# Fitting a nanobody to an excisionase-family DNA-binding domain

The surface this nanobody covers is largely helical, with nonpolar side chains bordered by polar and charged ones and by short loops. It belongs to an excisionase-family DNA-binding domain from Desulfovibrio. All structures and binding effects described here come from computation, not from measurement.

Target: MKERLNWREACEVLGCSKSTLYRLVANGQLRAFGVGSRGRWYSRTECERFVLDRCGMAVAPLAKAGASG

Starting nanobody: QVQLQESGGGLVQPGGSLRLSCAASGSTSGIVAVGWYRQVPGKERELVATIFSSGSTVFADSARGRFTISRGNAKNTVYLQMNNLKPEDTAVYYCWSATGGYSGDVTWGQGTQVTVSS

This is the structural model for those sequences.
């Protein structure tokens, strides 16, 4: 699986619209990478982690439950 | 609403194999991830394996190299293949599914017991 996603691929991973993707980036909940709009990409690893974190799963390095571990 | 039905648990000797199944039904459109976690009494839940709708997989370190996760042809069933099982793999295994969107929902299965013992 490729790590660098365009906006369509990121939306597929997140199960969301383009506008929702952009809102997540604007809110600091997800990062966009690259120079300019044509070079913009999203991390598959970050998108997948966002899904897992939202689902209430303890992700050891980033969740409070993982910190207490 | 999504319903999850787990199966395939049981008693197995160390070094043995088991295959767990998780069948999803109901409103399954919008599911972006299905996975497994396990619960050992007195410990926090451990996320074991996840498969995303894209086919991407993520595993806990404890499962790396021994477990695989896959989707059936109809994509409403997810399998966890567990090989080279060890006594420390003894736990209740729960299937879970997650929908997408800004505020997705998580559904949990009822759990299936896996016991690895001589």
């Amino acid at each position: 699986m490729k790590e660098r996603l365009n906006w369509r691929e990121a939306c597929e991973v997140l199960g969301c619209s383009k506008s929702t993707l952009y809102r997540l980036v604007a809110n600091g909940q997800l990062r966009a990478f690259g120079v300019g709009s044509r070079g913009r990409w999203y991390s598959r690893t970050e998108c997948e982690r966002f899904v897992l974190d939202r689902c209430g799963m303890a992700v050891a390095p980033l969740a409070k439950a993982g910190a207490s571990g | 609403q999504v319903q999850l039905q787990e199966s395939g648990g049981g008693l197995v000797q160390p070094g043995g194999s088991l295959r767990l199944s998780c069948a999803a039904s109901g409103s399954t459109s919008g599911i972006v991830a299905v996975g497994w976690y396990r619960q050992v009494p007195g410990k926090e839940r451990e996320l074991v394996a996840t498969i995303f709708s894209s086919g991407s997989t993520v595993f806990a370190d404890s499962a790396r190299g021994r477990f695989t996760i896959s989707r059936g042809n109809a994509k409403n069933t997810v399998y966890l293949q567990m090989n080279n099982l060890k006594p420390e793999d003894t736990a209740v295994y729960y299937c879970w599914s997650a929908t997408g969107g800004y505020s997705g929902d998580v559904t949990w299965g009822q759990g299936t017991q896996v016991t690895v013992s001589s």

Residues are numbered sequentially along each chain, not by an antibody scheme. Each candidate adds a mutation to the reference, the best design so far, and is compared with it.

## The helical face

Binder Ala98, in CDR3, rests against target Cys55. Is predicted binding gained or reduced with A98L?

Result: Reduced. The candidate has no reliable pose, so its contacts are unknown. Leucine may need more room than this spot offers.

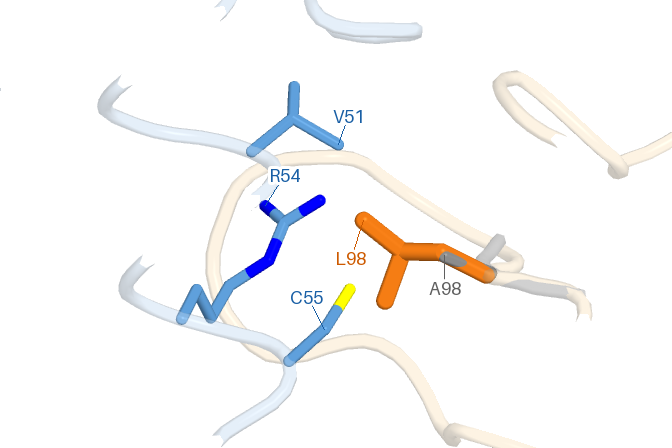
A98L, laid onto the earlier pose, near target Val51, Arg54 and Cys55, with the old side chain gray, the new one orange and target residues blue. Throughout, dashed lines are the polar contacts of just the one model drawn; the text goes by what most predictions agree on, which may be fewer bonds.

Binder Phe52, in CDR2, lies across target Glu48, Val51 and Leu52. Is F52L modelled as a better binder, a worse one or an equivalent?

Result: A worse binder. No dependable pose emerges. Leucine is also nonpolar, but probably cannot cover this stretch of helix as a flat ring does.

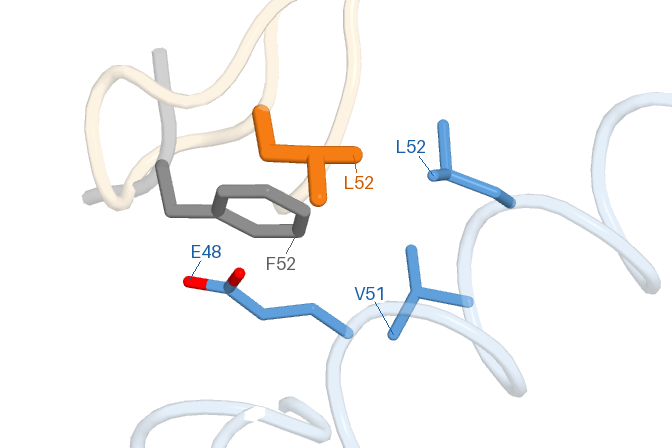
F52L beside target Glu48, Val51 and Leu52.

Binder Val32, in CDR1, packs against target Val51. Would V32T be worth keeping for predicted binding?

Result: No, binding is expected to decline. Threonine only grazes target Glu12, Val13, Gly15 and Val51. The pose shifts, and although binder Tyr102 reaches target Phe50, CDR3 loses contacts with target Gly15, Gln29 and Cys55. Threonine is shaped like valine, which suggests its hydroxyl is the problem.

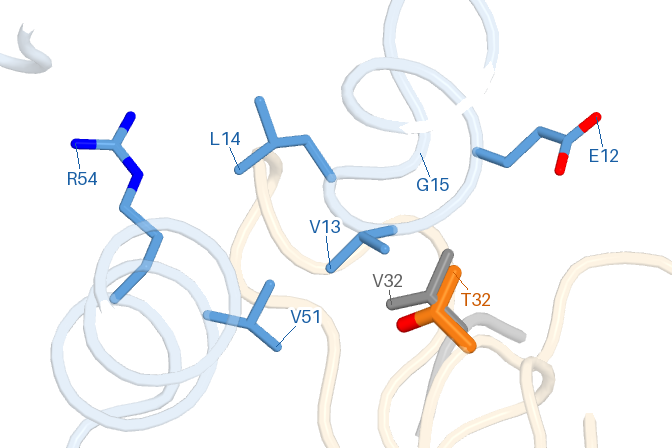
V32T among target Glu12, Val13, Gly15 and Val51.

## The tip of CDR3

Binder Tyr102 packs against target Thr20, Arg23 and Leu24 and hydrogen-bonds to Asn27 and Gln29. Good or bad for predicted binding: Y102L?

Result: Neither, so tyrosine stays. Leucine still touches target Thr20 and Leu24, and its backbone hydrogen-bonds to target Arg54. The tyrosine's bonds to Asn27 and Gln29 appear dispensable, perhaps because water can satisfy those side chains.

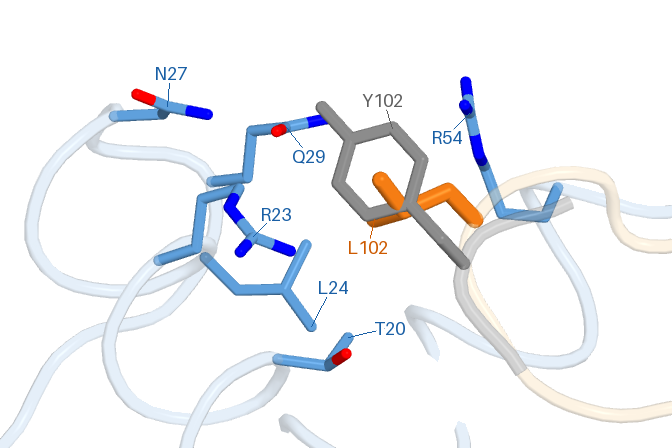
Y102L with target Thr20, Arg23, Leu24, Asn27, Gln29 and Arg54.

Binder Gly101 hydrogen-bonds, backbone to backbone, with target Leu14 and Gly15. Does G101N raise or lower expected binding?

Result: It lowers it. The complex cannot be placed with confidence. Such a close approach of main chains may leave little room for a side chain, or require angles that favor glycine.

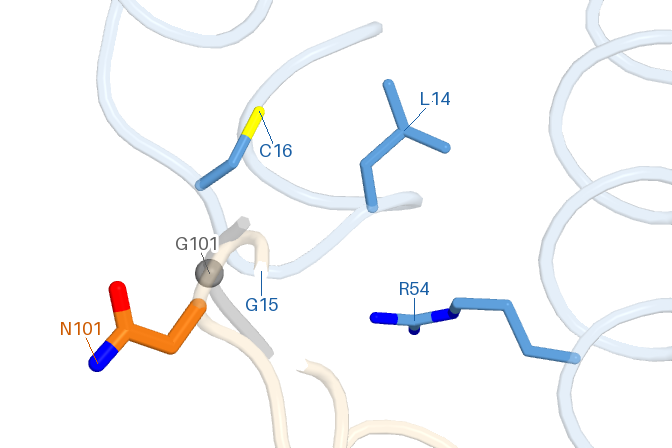
G101N near target Leu14, Gly15, Cys16 and Arg54.

## CDR1 and CDR2

Binder Ser56, in CDR2, touches target Met1 and hydrogen-bonds to Glu48. Evaluate S56W: is it predicted to be better, worse or equivalent?

Result: Worse. The pose is too uncertain to read. The large, mostly nonpolar indole may fit poorly beside the charged target residues Arg44 and Glu48.

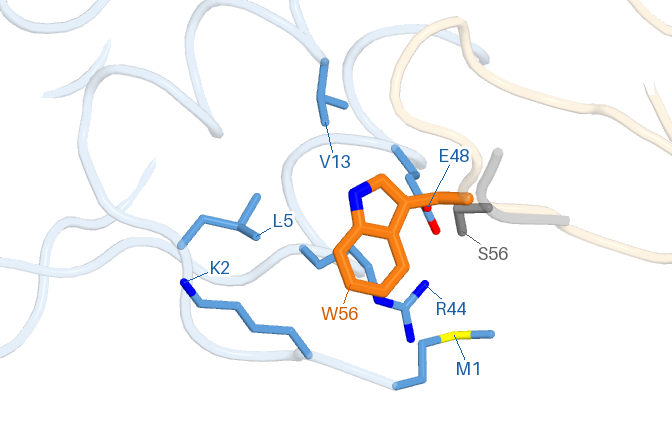
S56W near target Met1, Arg44 and Glu48.

Binder Val32 still sits against target Val51. If V32D were adopted, would it be worth keeping?

Result: No, predicted binding falls sharply, and no trustworthy pose remains. Burying a carboxylate against a nonpolar partner would be costly. Together with the threonine result, this suggests that a charge is even less welcome here than a hydroxyl.

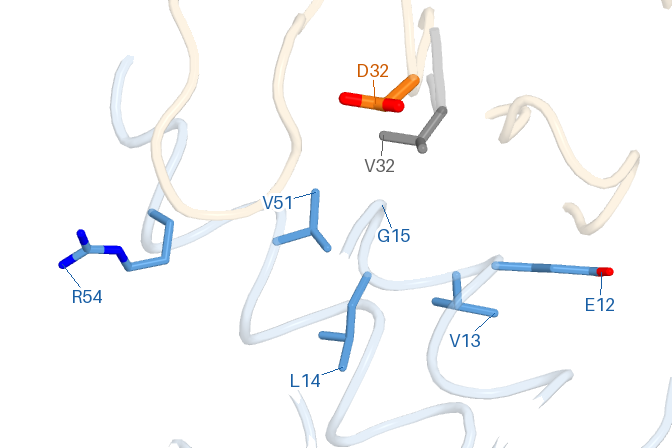
V32D near target Val13, Leu14 and Val51.

Binder Ser56 has its contact with target Met1 and its hydrogen bond to Glu48. Is S56H good or bad for modelled binding?

Result: Good, and S56H enters the reference. Histidine retains both interactions and also packs against target Glu48. As the pose adjusts, binder Val106 meets target Arg54, while binder Trp96 leaves target Met57 and binder Ala98 leaves target Cys55. A compact polar ring plausibly adds surface without tryptophan's bulk.

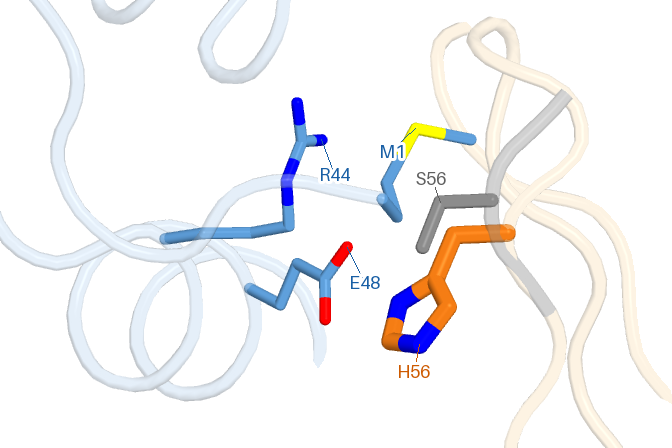
S56H with target Met1, Arg44 and Glu48.

## Along CDR3

In this reference, the backbone of binder Gly101 bonds to target Arg54 as well as Leu14 and Gly15. Is computed binding gained or reduced with G101L?

Result: Greatly reduced. Leucine packs against target Leu14, Cys16, Phe50 and Val51 and keeps the Arg54 bond, but the backbone pairing disappears. The shifted pose also separates binder Val32 from target Val51. The new packing apparently comes at the cost of the loop's close fit.

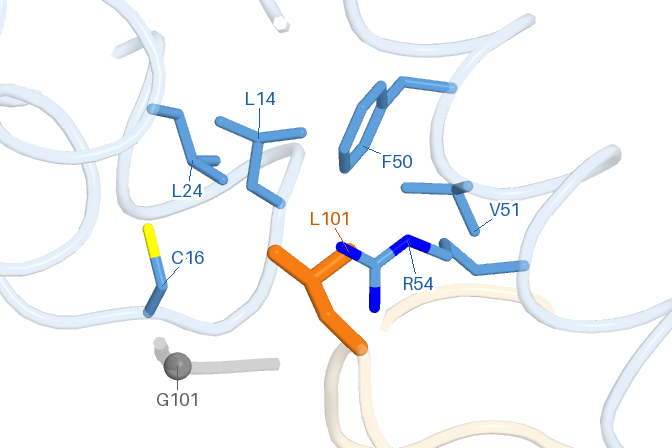
G101L, with the old binder laid onto the new pose, among target Leu14, Cys16, Phe50, Val51 and Arg54.

Binder Trp96, at the base of CDR3, now covers target Leu52 and Cys55. Would you expect W96L to bind better, worse or equally well?

Result: Worse, by prediction. The pose moves, and leucine touches only target Cys55. The broad indole seems necessary to span both nonpolar residues.

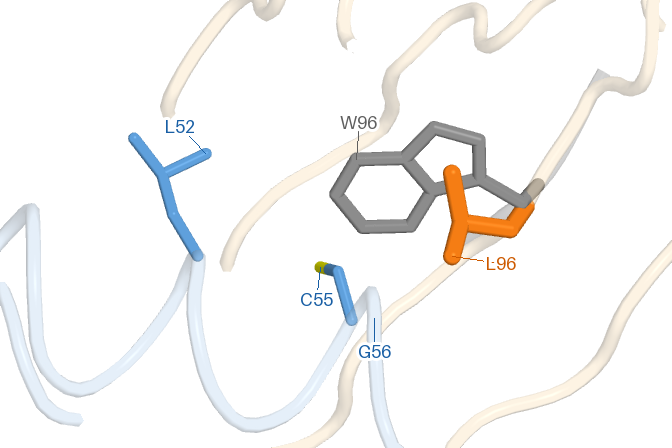
W96L near target Leu52, Cys55 and Gly56.

Binder Tyr102 lies against target Thr20, Arg23 and Leu24, with hydrogen bonds to Asn27, Gln29 and, through its backbone, Arg54. Is Y102W worth adopting?

Result: No, modelled binding declines. Tryptophan preserves the packing but loses those bonds, though binder Ser54 gains one to target Arg44. Since leucine does without Asn27 and Gln29 at no clear cost, the extra bulk or the lost Arg54 bond is the likelier cause.

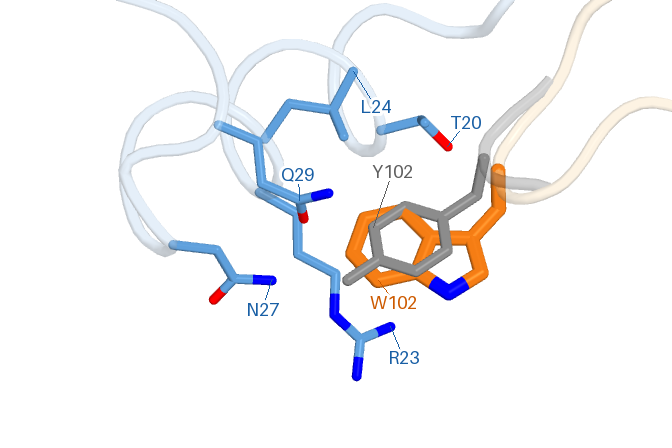
Y102W with target Thr20, Arg23, Leu24, Asn27 and Gln29.

## The CDR2 turn and the CDR3 backbone

Binder Ser54, in CDR2, only brushes target Met1 and Arg44 in the current reference. Good or bad for expected binding: S54T?

Result: Good, so the reference now carries S54T/S56H. Threonine packs against target Glu12 and Val13, and binder His56 gains a hydrogen bond to target Arg44. The added methyl group probably fills a small gap while the residue stays polar.

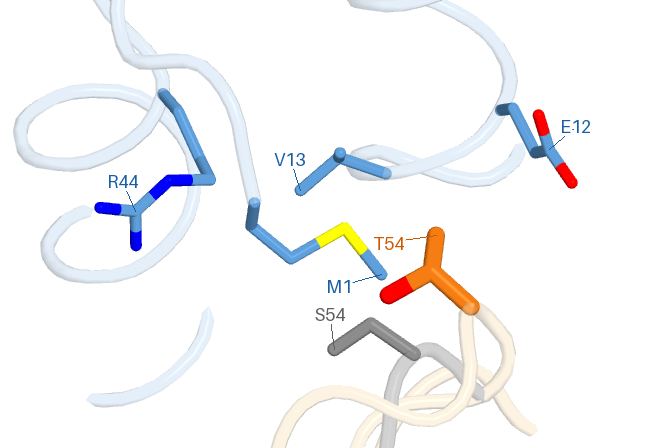
S54T among target Met1, Glu12, Val13 and Arg44.

Binder Gly101 keeps its backbone bonds to target Leu14, Gly15 and Arg54. With Thr54 now in the binder, does G101L increase or reduce predicted binding?

Result: It reduces it severely. Leucine lodges against target Leu14, Cys16, Phe50 and Val51, and none of those bonds survives. The binder shifts, gaining some contacts elsewhere but pulling its Val32 off target Val51 and its Thr50 off target Leu52. The improved CDR2 does not seem to offset a displaced CDR3.

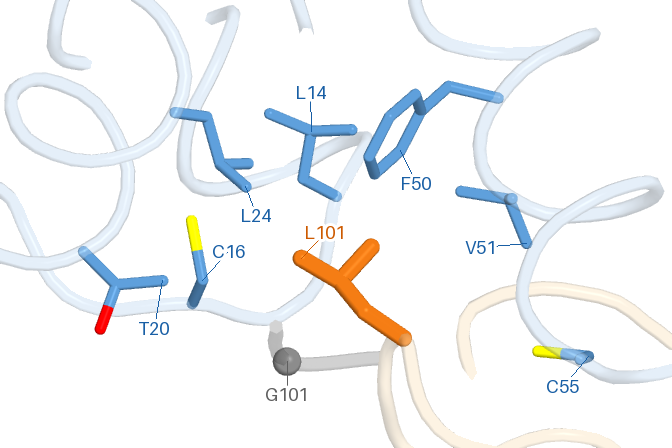
G101L among target Leu14, Cys16, Phe50 and Val51.

## CDR3 around target Arg54

Binder Ser103 makes only glancing contact with target Arg54. Evaluate S103T: a better, worse or equivalent binder in the model?

Result: A worse binder. The threonine's backbone hydrogen-bonds to target Arg54 and binder Thr54 reaches target Met1, while binder Thr50 loses target Leu52. These mixed changes do not clearly explain the decline.

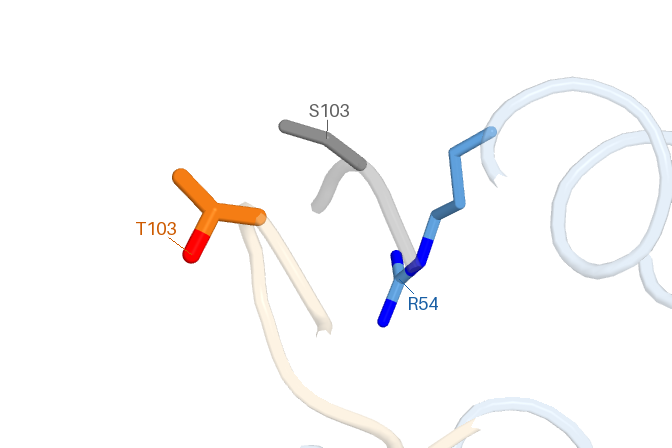
S103T beside target Arg54.

Binder Val106 packs against target Arg54 and Cys55. If V106S were adopted, would it be worth keeping?

Result: Yes, predicted binding improves, and the reference becomes S54T/S56H/V106S. Serine gives up target Cys55 but stays against Arg54 and hydrogen-bonds to its backbone. Binder Thr54 also picks up target Met1. A hydroxyl likely suits this spot because it can satisfy a main-chain polar group, which valine's side chain cannot.

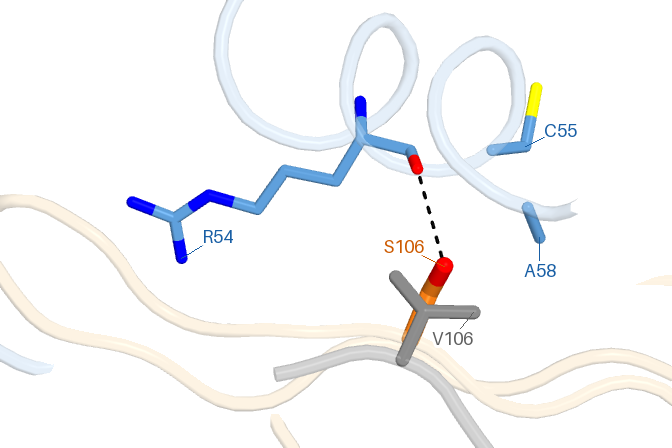
V106S near target Arg54, Cys55 and Ala58.

Binder Gly100 lightly touches target Leu14, Gly15 and Arg54. Is G100N good or bad for computed binding?

Result: Very bad. Asparagine merely skims target Leu14, Gly15 and Cys55. The pose changes, adding contacts around target Cys55 and Gly56 but parting binder Val32 from target Val51 and binder Thr54 from target Val13. This glycine may matter for the shape it allows the loop to take.

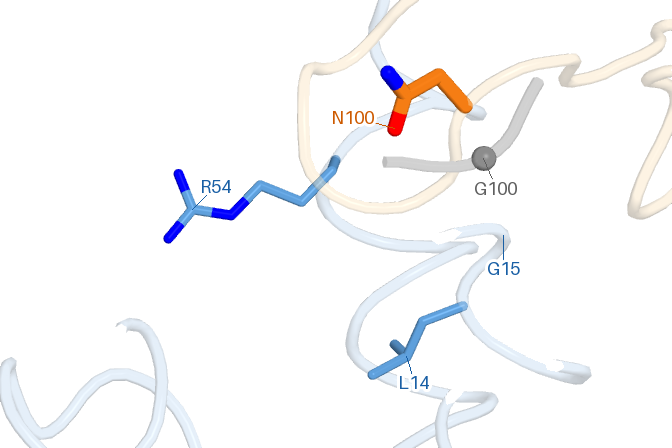
G100N near target Leu14, Gly15 and Arg54.

Binder Gly101 remains bonded to target Leu14, Gly15 and Arg54. In the reference containing Ser106, is binding expected to rise or fall with G101L?

Result: It is expected to fall steeply. Leucine holds the backbone bond to target Leu14 and packs against Cys16, Leu24, Phe50 and Arg54, but the bonds to Gly15 and Arg54 go. In the altered pose, binder Thr99 also loses its bond to target Arg54. The same penalty in different backgrounds points to a constraint within the loop.

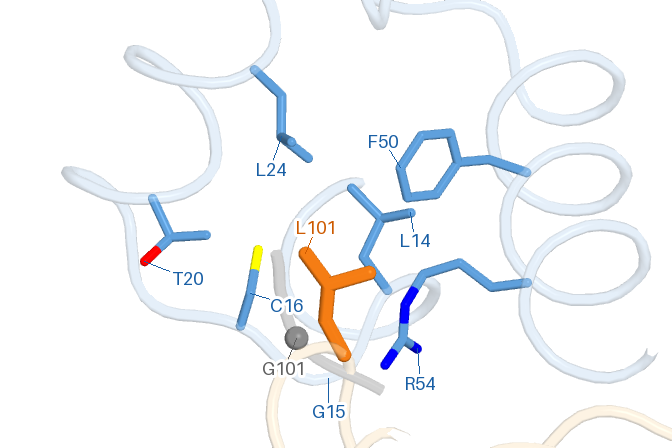
G101L among target Leu14, Gly15, Cys16, Leu24, Phe50 and Arg54.

Starting from those same backbone bonds at binder Gly101, is G101S predicted to give a better, worse or equivalent binder?

Result: A much worse binder. Serine preserves the pairing with target Leu14 and Gly15, yet the pose shifts and both it and binder Thr99 lose their bonds to target Arg54. Binder Tyr37 and Thr54 also lose packing contacts. Pairing alone therefore seems insufficient, and even a small side chain may distort this turn.

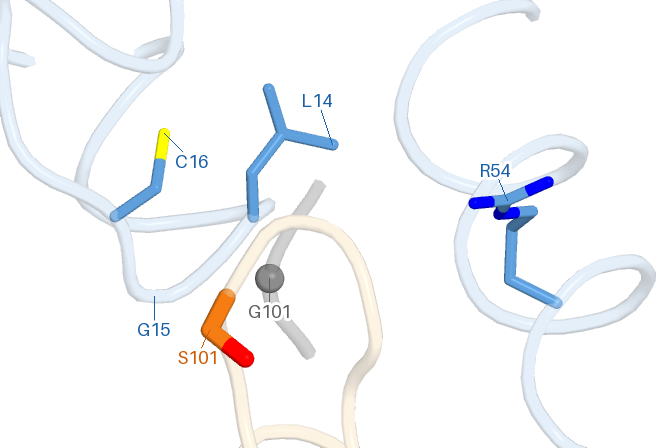
G101S near target Leu14, Gly15, Cys16 and Arg54.

## What this target wants from a binder

The best design carries S54T/S56H/V106S. It is predicted to bind far better than the starting nanobody, and its interface is modelled with confidence.

Final nanobody: QVQLQESGGGLVQPGGSLRLSCAASGSTSGIVAVGWYRQVPGKERELVATIFSTGHTVFADSARGRFTISRGNAKNTVYLQMNNLKPEDTAVYYCWSATGGYSGDSTWGQGTQVTVSS

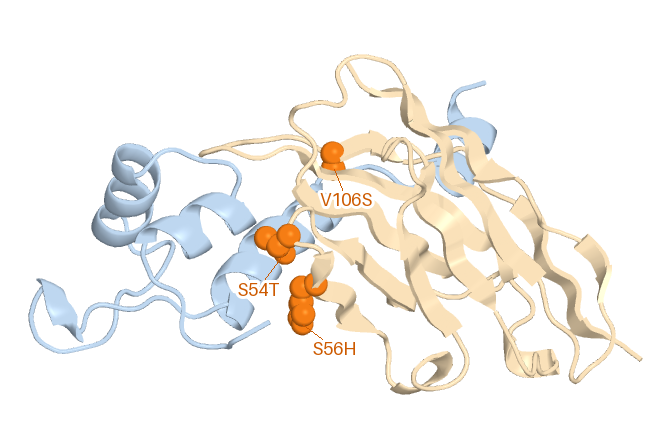
The whole final complex, with the target pale blue, the binder pale orange and the side chains changed by S54T/S56H/V106S as orange spheres.

The predictions favor a nonpolar center over target Val51, Leu52 and Cys55. Binder Val32 needs to stay hydrophobic, and Phe52 and Trp96 do better as aromatics than as leucine. Binder Tyr37, Thr50 and Trp108 also pack here, but are untested.

At the edges, they favor modest side chains that can hydrogen-bond: binder Thr54 against target Met1, Glu12 and Val13, binder His56 between target Arg44 and Glu48, and binder Ser106 at the backbone of target Arg54.

In CDR3, they favor glycine at binder positions 100 and 101, where the main chain approaches target Leu14, Gly15 and Arg54. Binder position 102 accepts tyrosine or leucine against target Thr20 and Leu24.

The changes to avoid, on these predictions, are replacing either glycine, putting a polar or especially an acidic residue at binder position 32, enlarging binder Ala98 or Ser103, and placing tryptophan at binder position 56 or 102.